Substitutions in an antibody Fv against the Haemophilus influenzae sulfurtransferase TusD homolog

Target sequence: MRYVIAVKSPIYGKQGAFLAYQFAESLIKKEHEISQIFFFQDGVSNGNALVYPANDEVNLQKHWQMFSITYNVPLHLCVAASQRRGVVDNLTTPTTAHYNLAEGFTIAGLGEFIAASLNADRVITL

Starting Fv: VH: QVQLVQSGAEVKKPGASVKVSCKAFGYTFTGYNIHWVRQAPGQGLEWVGWINFKVGYKRYAQKFQGRVTMTRDTSISTAYMELSRLRSDDTAVYYCARGDLSLYFALDSWGQGTMVTVSS VL: DIQMTQSPSSVSASVGDRVTIACQASQYISSYLNWYQQRPGKAPQLLIYKASSLYSGVPSRFSGSGSGTDFTLTINSLQPEDFATYYCQQGYGVKYTFGGGTKLEIK

Modelled complex:
Amino acid sequence: MRYVIAVKSPIYGKQGAFLAYQFAESLIKKEHEISQIFFFQDGVSNGNALVYPANDEVNLQKHWQMFSITYNVPLHLCVAASQRRGVVDNLTTPTTAHYNLAEGFTIAGLGEFIAASLNADRVITL
Amino acid sequence: QVQLVQSGAEVKKPGASVKVSCKAFGYTFTGYNIHWVRQAPGQGLEWVGWINFKVGYKRYAQKFQGRVTMTRDTSISTAYMELSRLRSDDTAVYYCARGDLSLYFALDSWGQGTMVTVSS
Amino acid sequence: DIQMTQSPSSVSASVGDRVTIACQASQYISSYLNWYQQRPGKAPQLLIYKASSLYSGVPSRFSGSGSGTDFTLTINSLQPEDFATYYCQQGYGVKYTFGGGTKLEIK
Repeated sequence: MRYVIAVKSPIYGKQGAFLAYQFAESLIKKEHEISQIFFFQDGVSNGNALVYPANDEVNLQKHWQMFSITYNVPLHLCVAASQRRGVVDNLTTPTTAHYNLAEGFTIAGLGEFIAASLNADRVITL
Repeated sequence: QVQLVQSGAEVKKPGASVKVSCKAFGYTFTGYNIHWVRQAPGQGLEWVGWINFKVGYKRYAQKFQGRVTMTRDTSISTAYMELSRLRSDDTAVYYCARGDLSLYFALDSWGQGTMVTVSS
Repeated sequence: DIQMTQSPSSVSASVGDRVTIACQASQYISSYLNWYQQRPGKAPQLLIYKASSLYSGVPSRFSGSGSGTDFTLTINSLQPEDFATYYCQQGYGVKYTFGGGTKLEIK
């Protein structure tokens, strides 16, 4: 089956994003497809390059990045949530003194998420 | 500088198999994918499939399912594509190319190509 | 599978001209559309990734635009080295697809 996974949990300090990552890996292991991972609300912190794990936490951002290249899965951050929470790419500030979007992530509008969801068999929110 | 160097040209008979190699030089980056793309004489580019170099996860174009096998040997930085039950319409130049996360999986480095000729 | 329709299949132009090449996906691909240049007898080379981002070392006369299903490559002020074949390629799904190519020839 074809999935879209929506992640609202922040990258660190709560378990929701890590559980979403484990779910995504389980889907691939069971030979399902994932058309994108969509990060919204506090979930946009998963794509913030300036957010670091504590010494005893897994580097989940690196795990998302490795997951994305390994299985060719896009990583999208909600544009509105990103703006509200200070996650900025170089496309909206071309002088680029202070952009912090992590490598491999894309800031995307809700319309892109809706389009992907309409073409999916399942949409799972974590 | 990333450089992909492919094995030499092959001439095969229909029904045989061919295995093309692609060796990466210039760095050891385990987080990228190797894609195989072929081009028949005078024709456009046709994607064959990809393999993740670190994990070995792979996907093939539907047209090649059951006839293609992609593998890699991480110890010598080499990827392989094997195509079986060759037909005359498999005559093409076979390219390997690298897909990288920083370029959103675009194919930024290409091998020189390997000509595979299938004739009776 | 996602089909990529590229138009025109060929175009004749003069040095200094502006050329636009179109690429259409059979279904939504977001901005995961790449452009490649291939000179005769050579491997393809990346020009544009993610619909509009210029690859390192590519001249600024090349530009890309589009999102969703409709994309364009524009070459401003053609140079002699730009006469080649151009391919679009989608990378949104787990399986890639190339457009049929556009041959750019000297008029």

The site on this TusD homolog centres on a helix carrying Q65, S68, I69, T70 and Y71, and the stretch from N72 to H76 that follows. Around it lie E33 to Q36, E103 to T106, and another helix carrying E112.

Binder residues take the prefix H: (heavy) or L: (light) and are numbered sequentially along each chain; target residues have no prefix. All structures and binding changes here are computed predictions, not measurements. Each trial is compared with the reference, the best design so far, initially the starting Fv.

Trial 1. L:Y32, in CDR-L1, rests against P74 and H76 and hydrogen-bonds to H76. True or false: L:Y32I is predicted to favor binding? Result: False; it is predicted to disfavor binding strongly. The complex cannot be modelled reliably. Isoleucine lacks both the ring and the hydroxyl, and either may matter here.

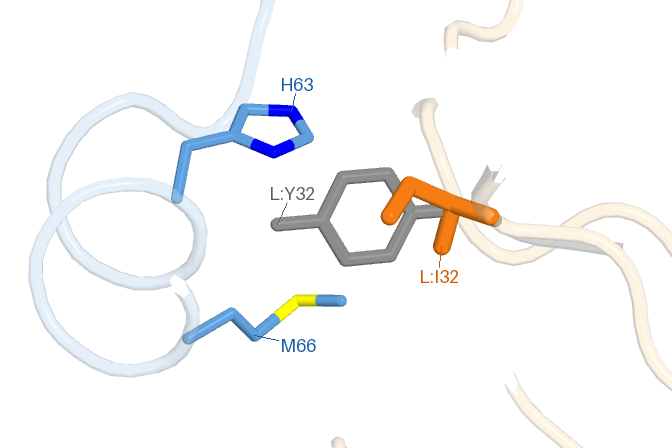
L:Y32I, with the reference overlaid on the variant's pose, shows the old side chain in gray, the new in orange, and target H63 and M66 in blue. Each close-up shows one of several predicted models, with close polar atoms joined by dashes; only those that persist from model to model count as bonds in the text.

Trial 2. H:L101, in CDR-H3, contacts Q65, I69 and G104, while L:V94, in CDR-L3, grazes E33, Y71 and N72. What verdict describes the predicted binding consequence of H:L101V/L:V94S? Result: None. The shorter H:V101 keeps only I69, and neighboring CDR-H3 contacts are lost, but L:S94 hydrogen-bonds to E33 and CDR-L1 gains contacts. Losses and gains may cancel. The reference stays.

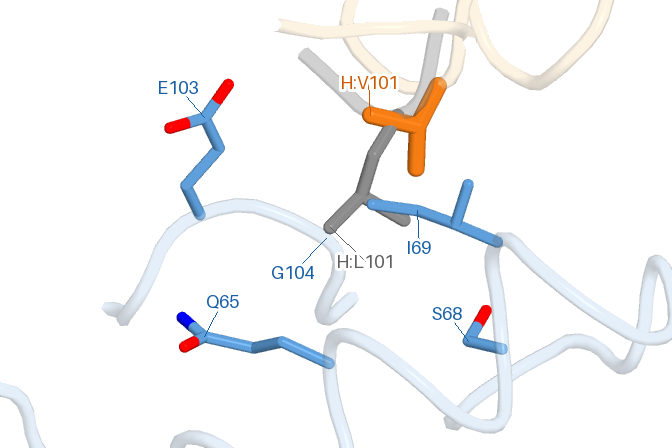
H:L101V is shown with target Q65, S68, I69, E103 and G104.

Trial 3. H:F105, in CDR-H3, lies against S68, I69 and N72 at the end of the central helix. Is H:F105I predicted to be a poorer binder than the reference? Result: Yes, a far poorer one, with no dependable binding pose. A branched aliphatic side chain probably cannot cover this surface as the flat ring does.

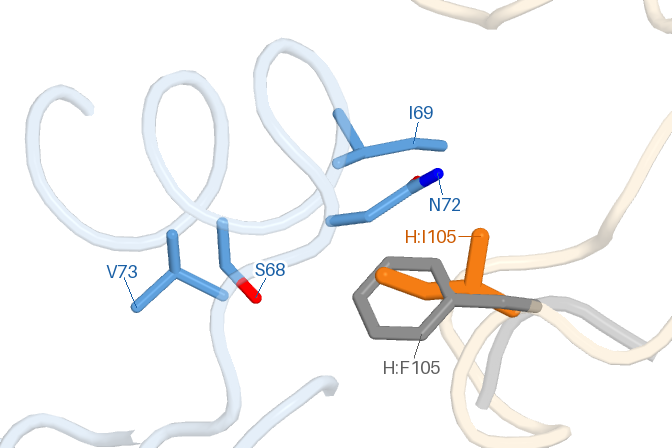
H:F105I is shown with target S68, I69, N72 and V73.

Trial 4. In CDR-H3, H:G99 brushes I69, and H:L101 spans Q65, I69 and G104. Suppose H:G99A/H:L101V were present: would predicted binding be poorer? Result: Yes, slightly. Alanine still only brushes I69, and valine gives up Q65 and G104, although H:F29 and H:K54 now meet K62 and M66, respectively. Valine's shorter reach may be the cost, but the two effects are not separated.

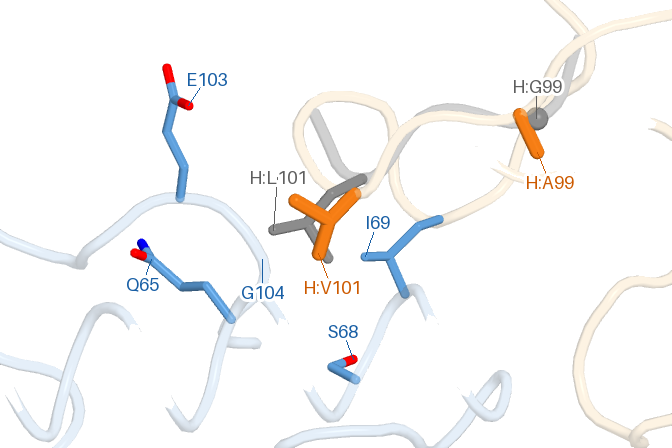
H:G99A/H:L101V is shown with target Q65, S68, I69, E103 and G104.

Trial 5. H:F105 covers S68, I69 and N72, and the backbone of L:G93, in CDR-L3, hydrogen-bonds to N72. Is H:F105L/L:G93N likely to gain or lose affinity? Result: It is predicted to lose a great deal. Its placement on the target is uncertain. Losing the ring or crowding the glycine position could each disturb the fit around N72.

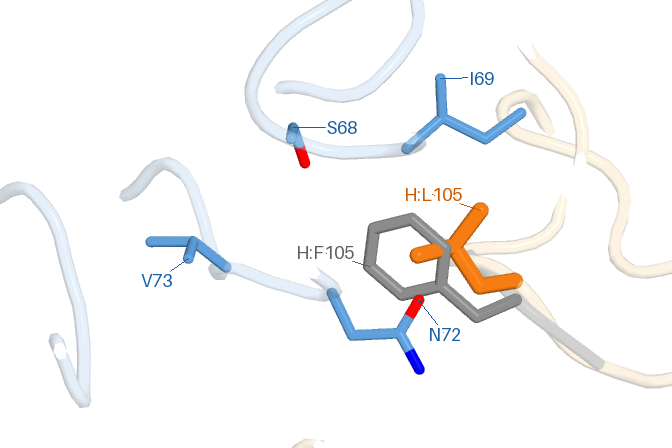
H:F105L is shown with target S68, I69, N72 and V73.

Trial 6. L:G93 bonds to N72 through its backbone, and its neighbor L:V94 lightly touches E33, Y71 and N72. True or false: L:G93D/L:V94S is expected to favor binding? Result: False; predicted binding is far worse, and no trustworthy pose emerges. Since L:V94S is tolerated in trial 2, suspicion falls on the aspartate, which adds bulk and charge where the backbone approaches the target.

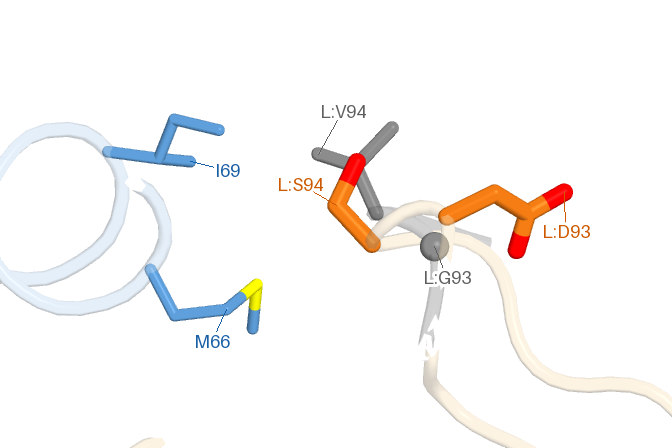
L:G93D/L:V94S is shown with target M66 and I69, the reference overlaid on the variant's pose.

Trial 7. H:N33, in CDR-H1, hydrogen-bonds to the I69 backbone, and H:W50, in CDR-H2, lies across T70, Y71 and N72. What is the predicted binding consequence of H:N33Y/H:W50N? Result: Decline. The drop is large, and the new contacts cannot be assigned. Reversing the arrangement of small polar and large aromatic side chains plausibly spoils the fit to the helix.

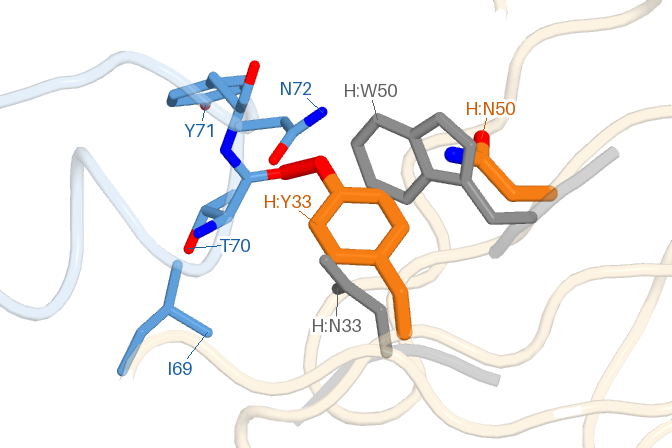
H:N33Y/H:W50N is shown with target I69, T70, Y71 and N72.

Trial 8. H:N33 hydrogen-bonds to the I69 backbone, and L:Y92, in CDR-L3, to Q36. Is H:N33I/L:Y92I modelled as a poorer binder than the reference? Result: Yes, a much poorer one, without a reliable pose. Isoleucine side chains cannot form hydrogen bonds, a likely problem at either position or both.

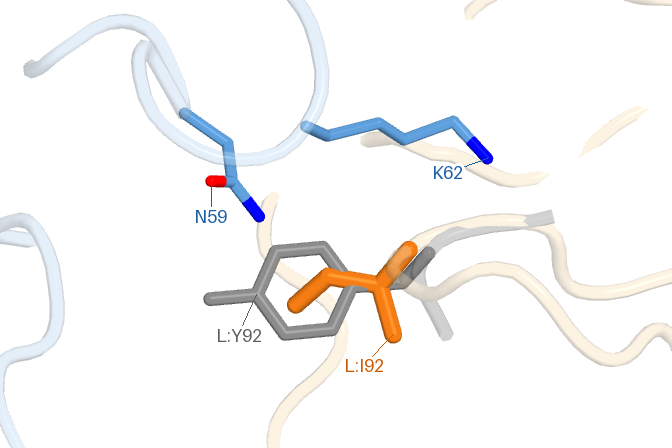
L:Y92I is shown with target N59 and K62, the reference overlaid on the variant's pose.

Trial 9. H:L101 bridges Q65 and I69 on the helix and G104 on a nearby loop. Suppose H:L101V alone were present: would predicted binding be poorer? Result: Yes, far poorer, and the Fv cannot be placed with confidence. Valine may be too short to bridge the gap, but the milder outcomes of trials 2 and 4 suggest that its cost depends on the accompanying substitutions.

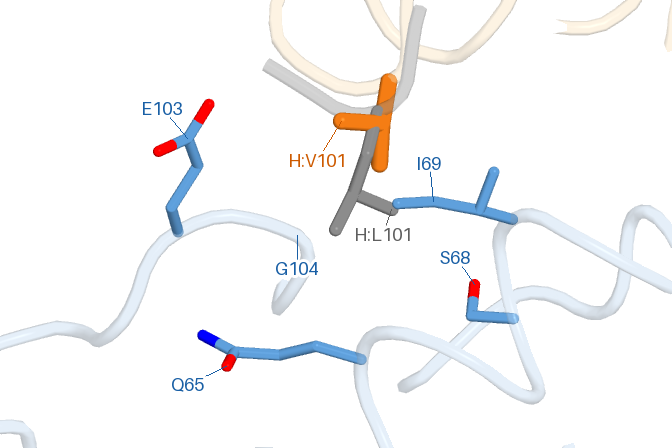
H:L101V is shown among target Q65, S68, I69, E103 and G104.

Trial 10. H:K54, in CDR-H2, just reaches M66, and L:S30, in CDR-L1, hydrogen-bonds to E112. Is H:K54H/L:S30D likely to gain or lose affinity? Result: A large loss is predicted, with no credible model of the complex. Aspartate may repel the similarly charged E112, though a cost from the histidine cannot be excluded.

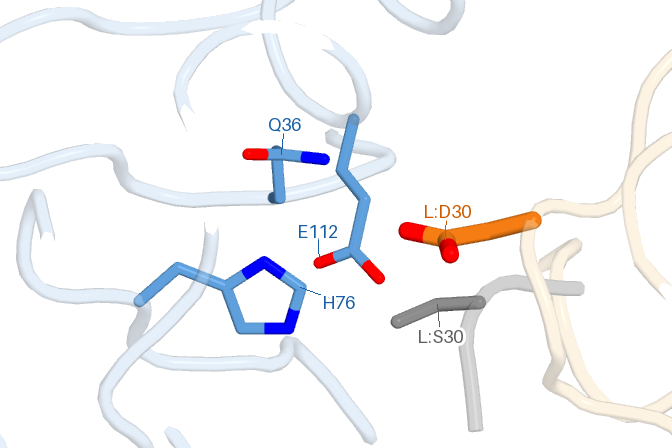
L:S30D is shown with target Q36, H76 and E112.

Trial 11. H:F105 sits on S68, I69 and N72, while L:Q27, in CDR-L1, skims R2. True or false: H:F105N/L:Q27Y is predicted to favor binding? Result: False; it is predicted to disfavor binding. L:Y27 contacts R2 and N119 and bonds to the N119 backbone. However, H:N105 hardly reaches N72, H:N33 loses its bond to I69, and H:W50 leaves T70. Gains at the rim apparently fail to repay a looser centre.

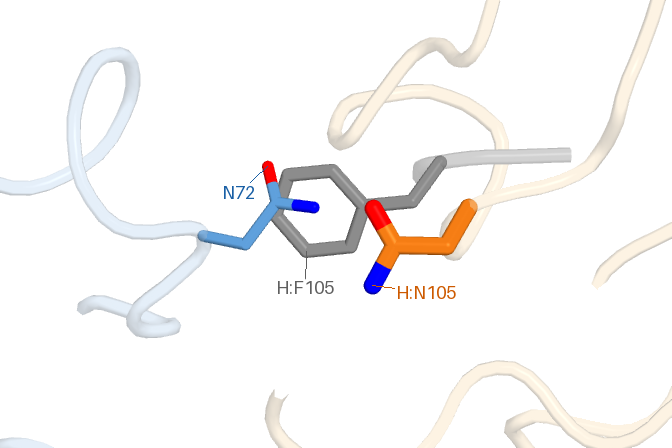
H:F105N is shown with target N72, the reference overlaid on the variant's pose.

Trial 12. In CDR-H3, H:S102 touches E103, while H:Y104 lies against the target's G104 and F105 and hydrogen-bonds to the latter's backbone. What verdict sums up the predicted binding consequence of H:S102Q/H:Y104G? Result: Improvement. The gain is large, and this becomes the reference. H:Q102 adds a hydrogen bond to E103, and H:G104 makes no lasting contact. Meanwhile H:L101 gains S68, and H:F105 gains V73 and P74. Glutamine's reach and glycine's flexibility may let the loop settle closer, but neither can be credited alone.

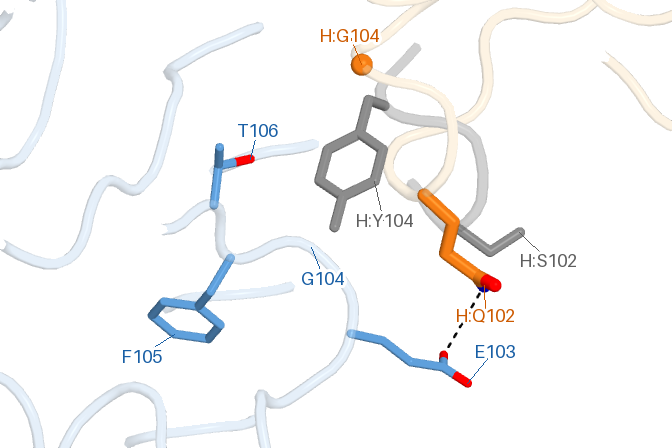
H:S102Q/H:Y104G is shown with target E103, G104, F105 and T106.

Trial 13. In the new reference, H:Y57 of CDR-H2 leans on Y71. Is H:Y57F expected to be a poorer binder? Result: No, about an equivalent one, and it is not carried forward. Phenylalanine contacts both I28 and Y71, while gains and losses appear elsewhere. The ring seems sufficient without its hydroxyl.

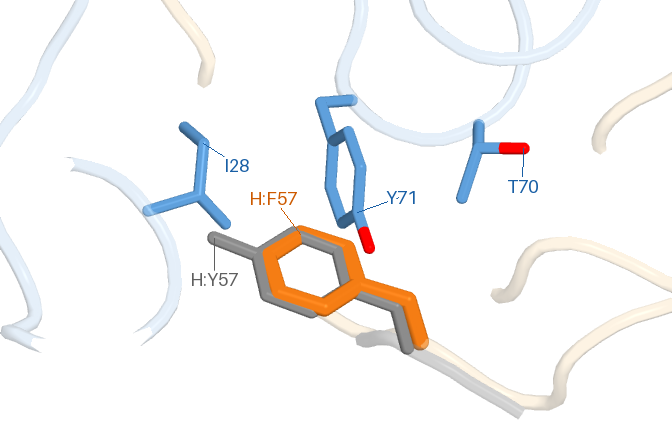
H:Y57F is shown with target I28, T70 and Y71.

Trial 14. L:V94 makes only glancing contact with E33. Suppose L:V94S were present: would the Fv become a poorer binder? Result: No, it is predicted to be a better one, and it becomes the reference. Serine hydrogen-bonds to E33 with no other contact changes. A small hydroxyl donor probably suits this carboxylate better than valine's methyl groups do.

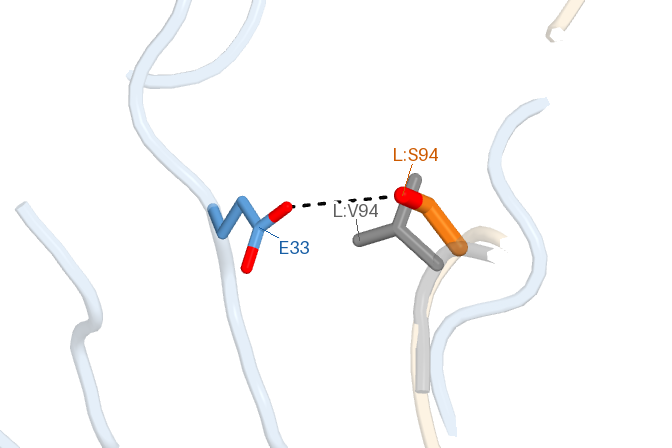
L:V94S is shown with target E33.

Trial 15. L:Y28, in CDR-L1, hydrogen-bonds to the E112 backbone and lies along A115, A116 and N119. Is L:Y28R likely to gain or lose affinity? Result: It is predicted to lose affinity sharply. Arginine forms a salt bridge with E112 but leaves the other three residues, and heavy-chain contacts with I69, T70 and V73 are lost. Charge pairing seems a poor exchange for a ring on this alanine-rich surface.

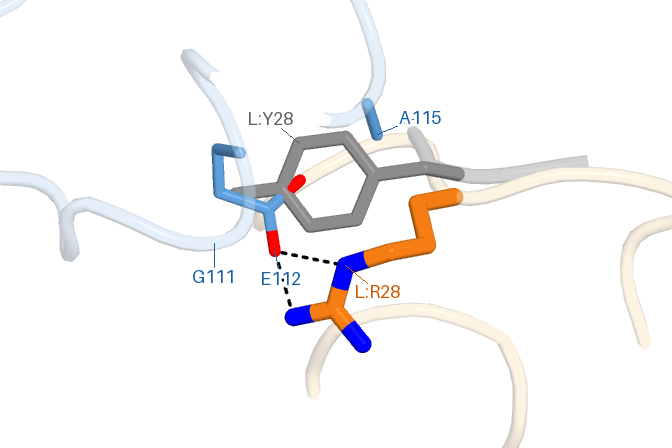
L:Y28R is shown with target G111, E112 and A115, the reference overlaid on the variant's pose.

Trial 16. H:Y32, in CDR-H1, grazes I69, and H:L101 now contacts Q65, I69, E103 and G104. True or false: H:Y32H/H:L101V is predicted to favor binding? Result: False; predicted binding is essentially unaffected, so the reference stays. Histidine makes no stable contact, and valine retains only I69. A new bond from H:N33 to the T70 backbone and a salt bridge from H:R59 to E33 may compensate.

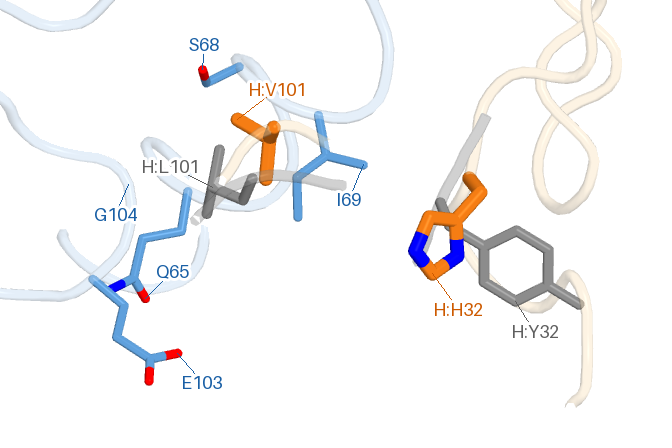
H:Y32H/H:L101V is shown with target Q65, S68, I69, E103 and G104.

Trial 17. H:F105 now contacts S68, I69, N72, V73 and P74. What is the computed binding consequence of H:F105T? Result: Decline. The fall is steep. Threonine keeps only N72, H:N33 loses its packing against I69, and H:W50 and H:V55 both leave T70. The ring probably also helps seat the other heavy-chain loops on the helix.

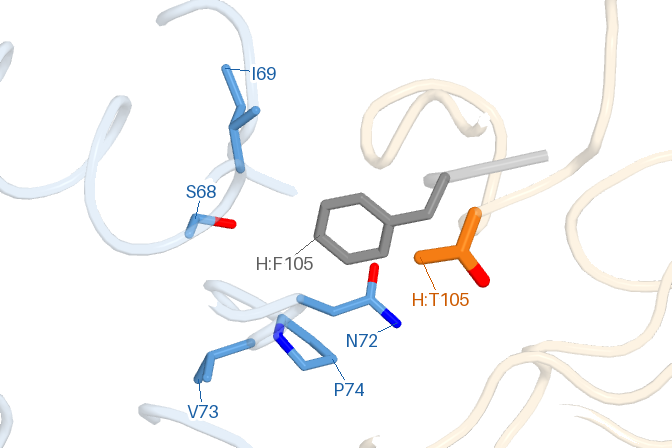
H:F105T is shown with target S68, I69, N72, V73 and P74.

Trial 18. H:L101 touches Q65, I69, E103 and G104, whereas L:S53, in CDR-L2, has no persistent target contact. Is H:L101V/L:S53T predicted to be a poorer binder? Result: No, a roughly equivalent one, and the reference is unchanged. Valine meets S68 and I69, and threonine stays off the target. Every variant that carries H:V101 without a predicted loss also has L:S94, whose bond to E33 may cushion the change.

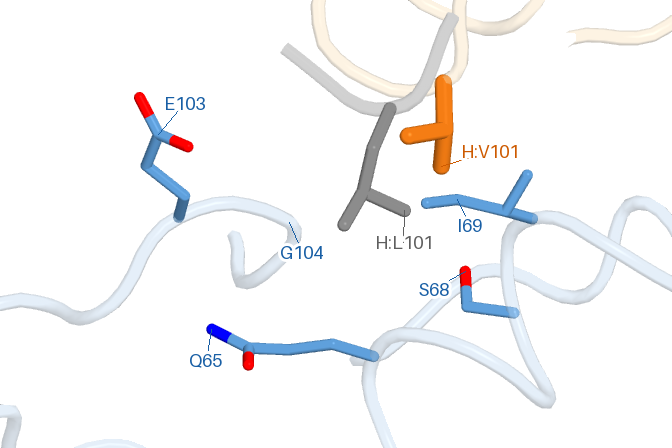
H:L101V is shown beside target Q65, S68, I69, E103 and G104.

Trial 19. Neither L:I29, in CDR-L1, nor L:S53 touches the target consistently. Suppose L:I29V/L:S53T were present: would predicted binding be poorer? Result: No, slightly better, and both substitutions are kept. Neither new residue makes a steady contact, so the contacts do not explain this small gain.

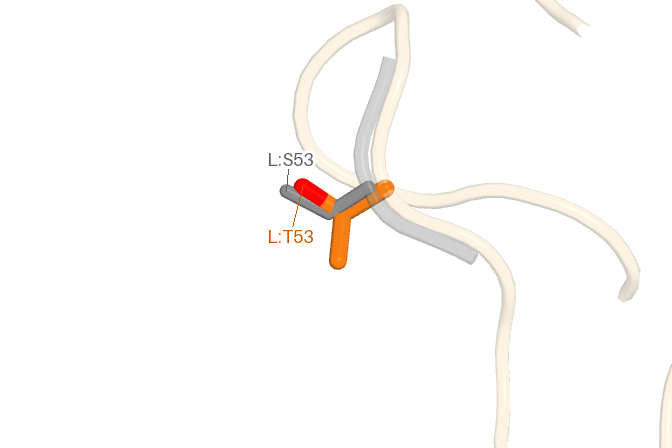
L:S53T is shown with no target residue near enough to draw.

The best design overall is that of trial 19, which carries H:S102Q/H:Y104G/L:I29V/L:S53T/L:V94S. Its interface is modelled with confidence, and it is predicted to bind far better than the starting Fv.

Final Fv: VH: QVQLVQSGAEVKKPGASVKVSCKAFGYTFTGYNIHWVRQAPGQGLEWVGWINFKVGYKRYAQKFQGRVTMTRDTSISTAYMELSRLRSDDTAVYYCARGDLQLGFALDSWGQGTMVTVSS VL: DIQMTQSPSSVSASVGDRVTIACQASQYVSSYLNWYQQRPGKAPQLLIYKASTLYSGVPSRFSGSGSGTDFTLTINSLQPEDFATYYCQQGYGSKYTFGGGTKLEIK

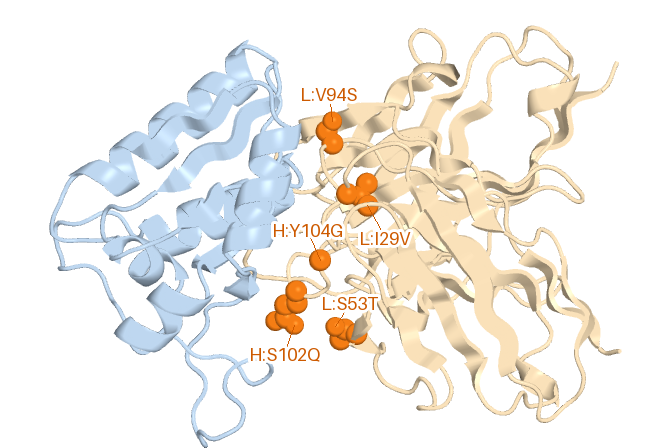
The whole final complex has the target in pale blue, the binder in pale orange, and the side chains that differ from the start as orange spheres.

What does this target want from a binder? The predictions favor aromatic rings at three positions: H:F105 over S68, I69 and the N72 to P74 loop, L:Y32 against P74 and H76, and L:Y28 along the E112 helix. H:W50 and a ring at H:57, either tyrosine or phenylalanine, cover the area around Y71. Leucine is the safer choice at H:101, where valine is tolerated only in some combinations.

Around this core, the predictions favor neutral hydrogen-bond donors facing the target's glutamates: L:S94 at E33, L:S30 at E112, and H:Q102 at E103, the last tested only together with glycine at H:104. H:N33, L:Y92 and L:G93 supply further hydrogen bonds, although the case for keeping them, as for H:W50 and L:S30, rests on paired substitutions.

The predictions argue against replacing the central rings with smaller side chains, trading the L:Y28 ring for a salt bridge, and, less certainly, placing an acid beside E112 or a larger residue at L:93.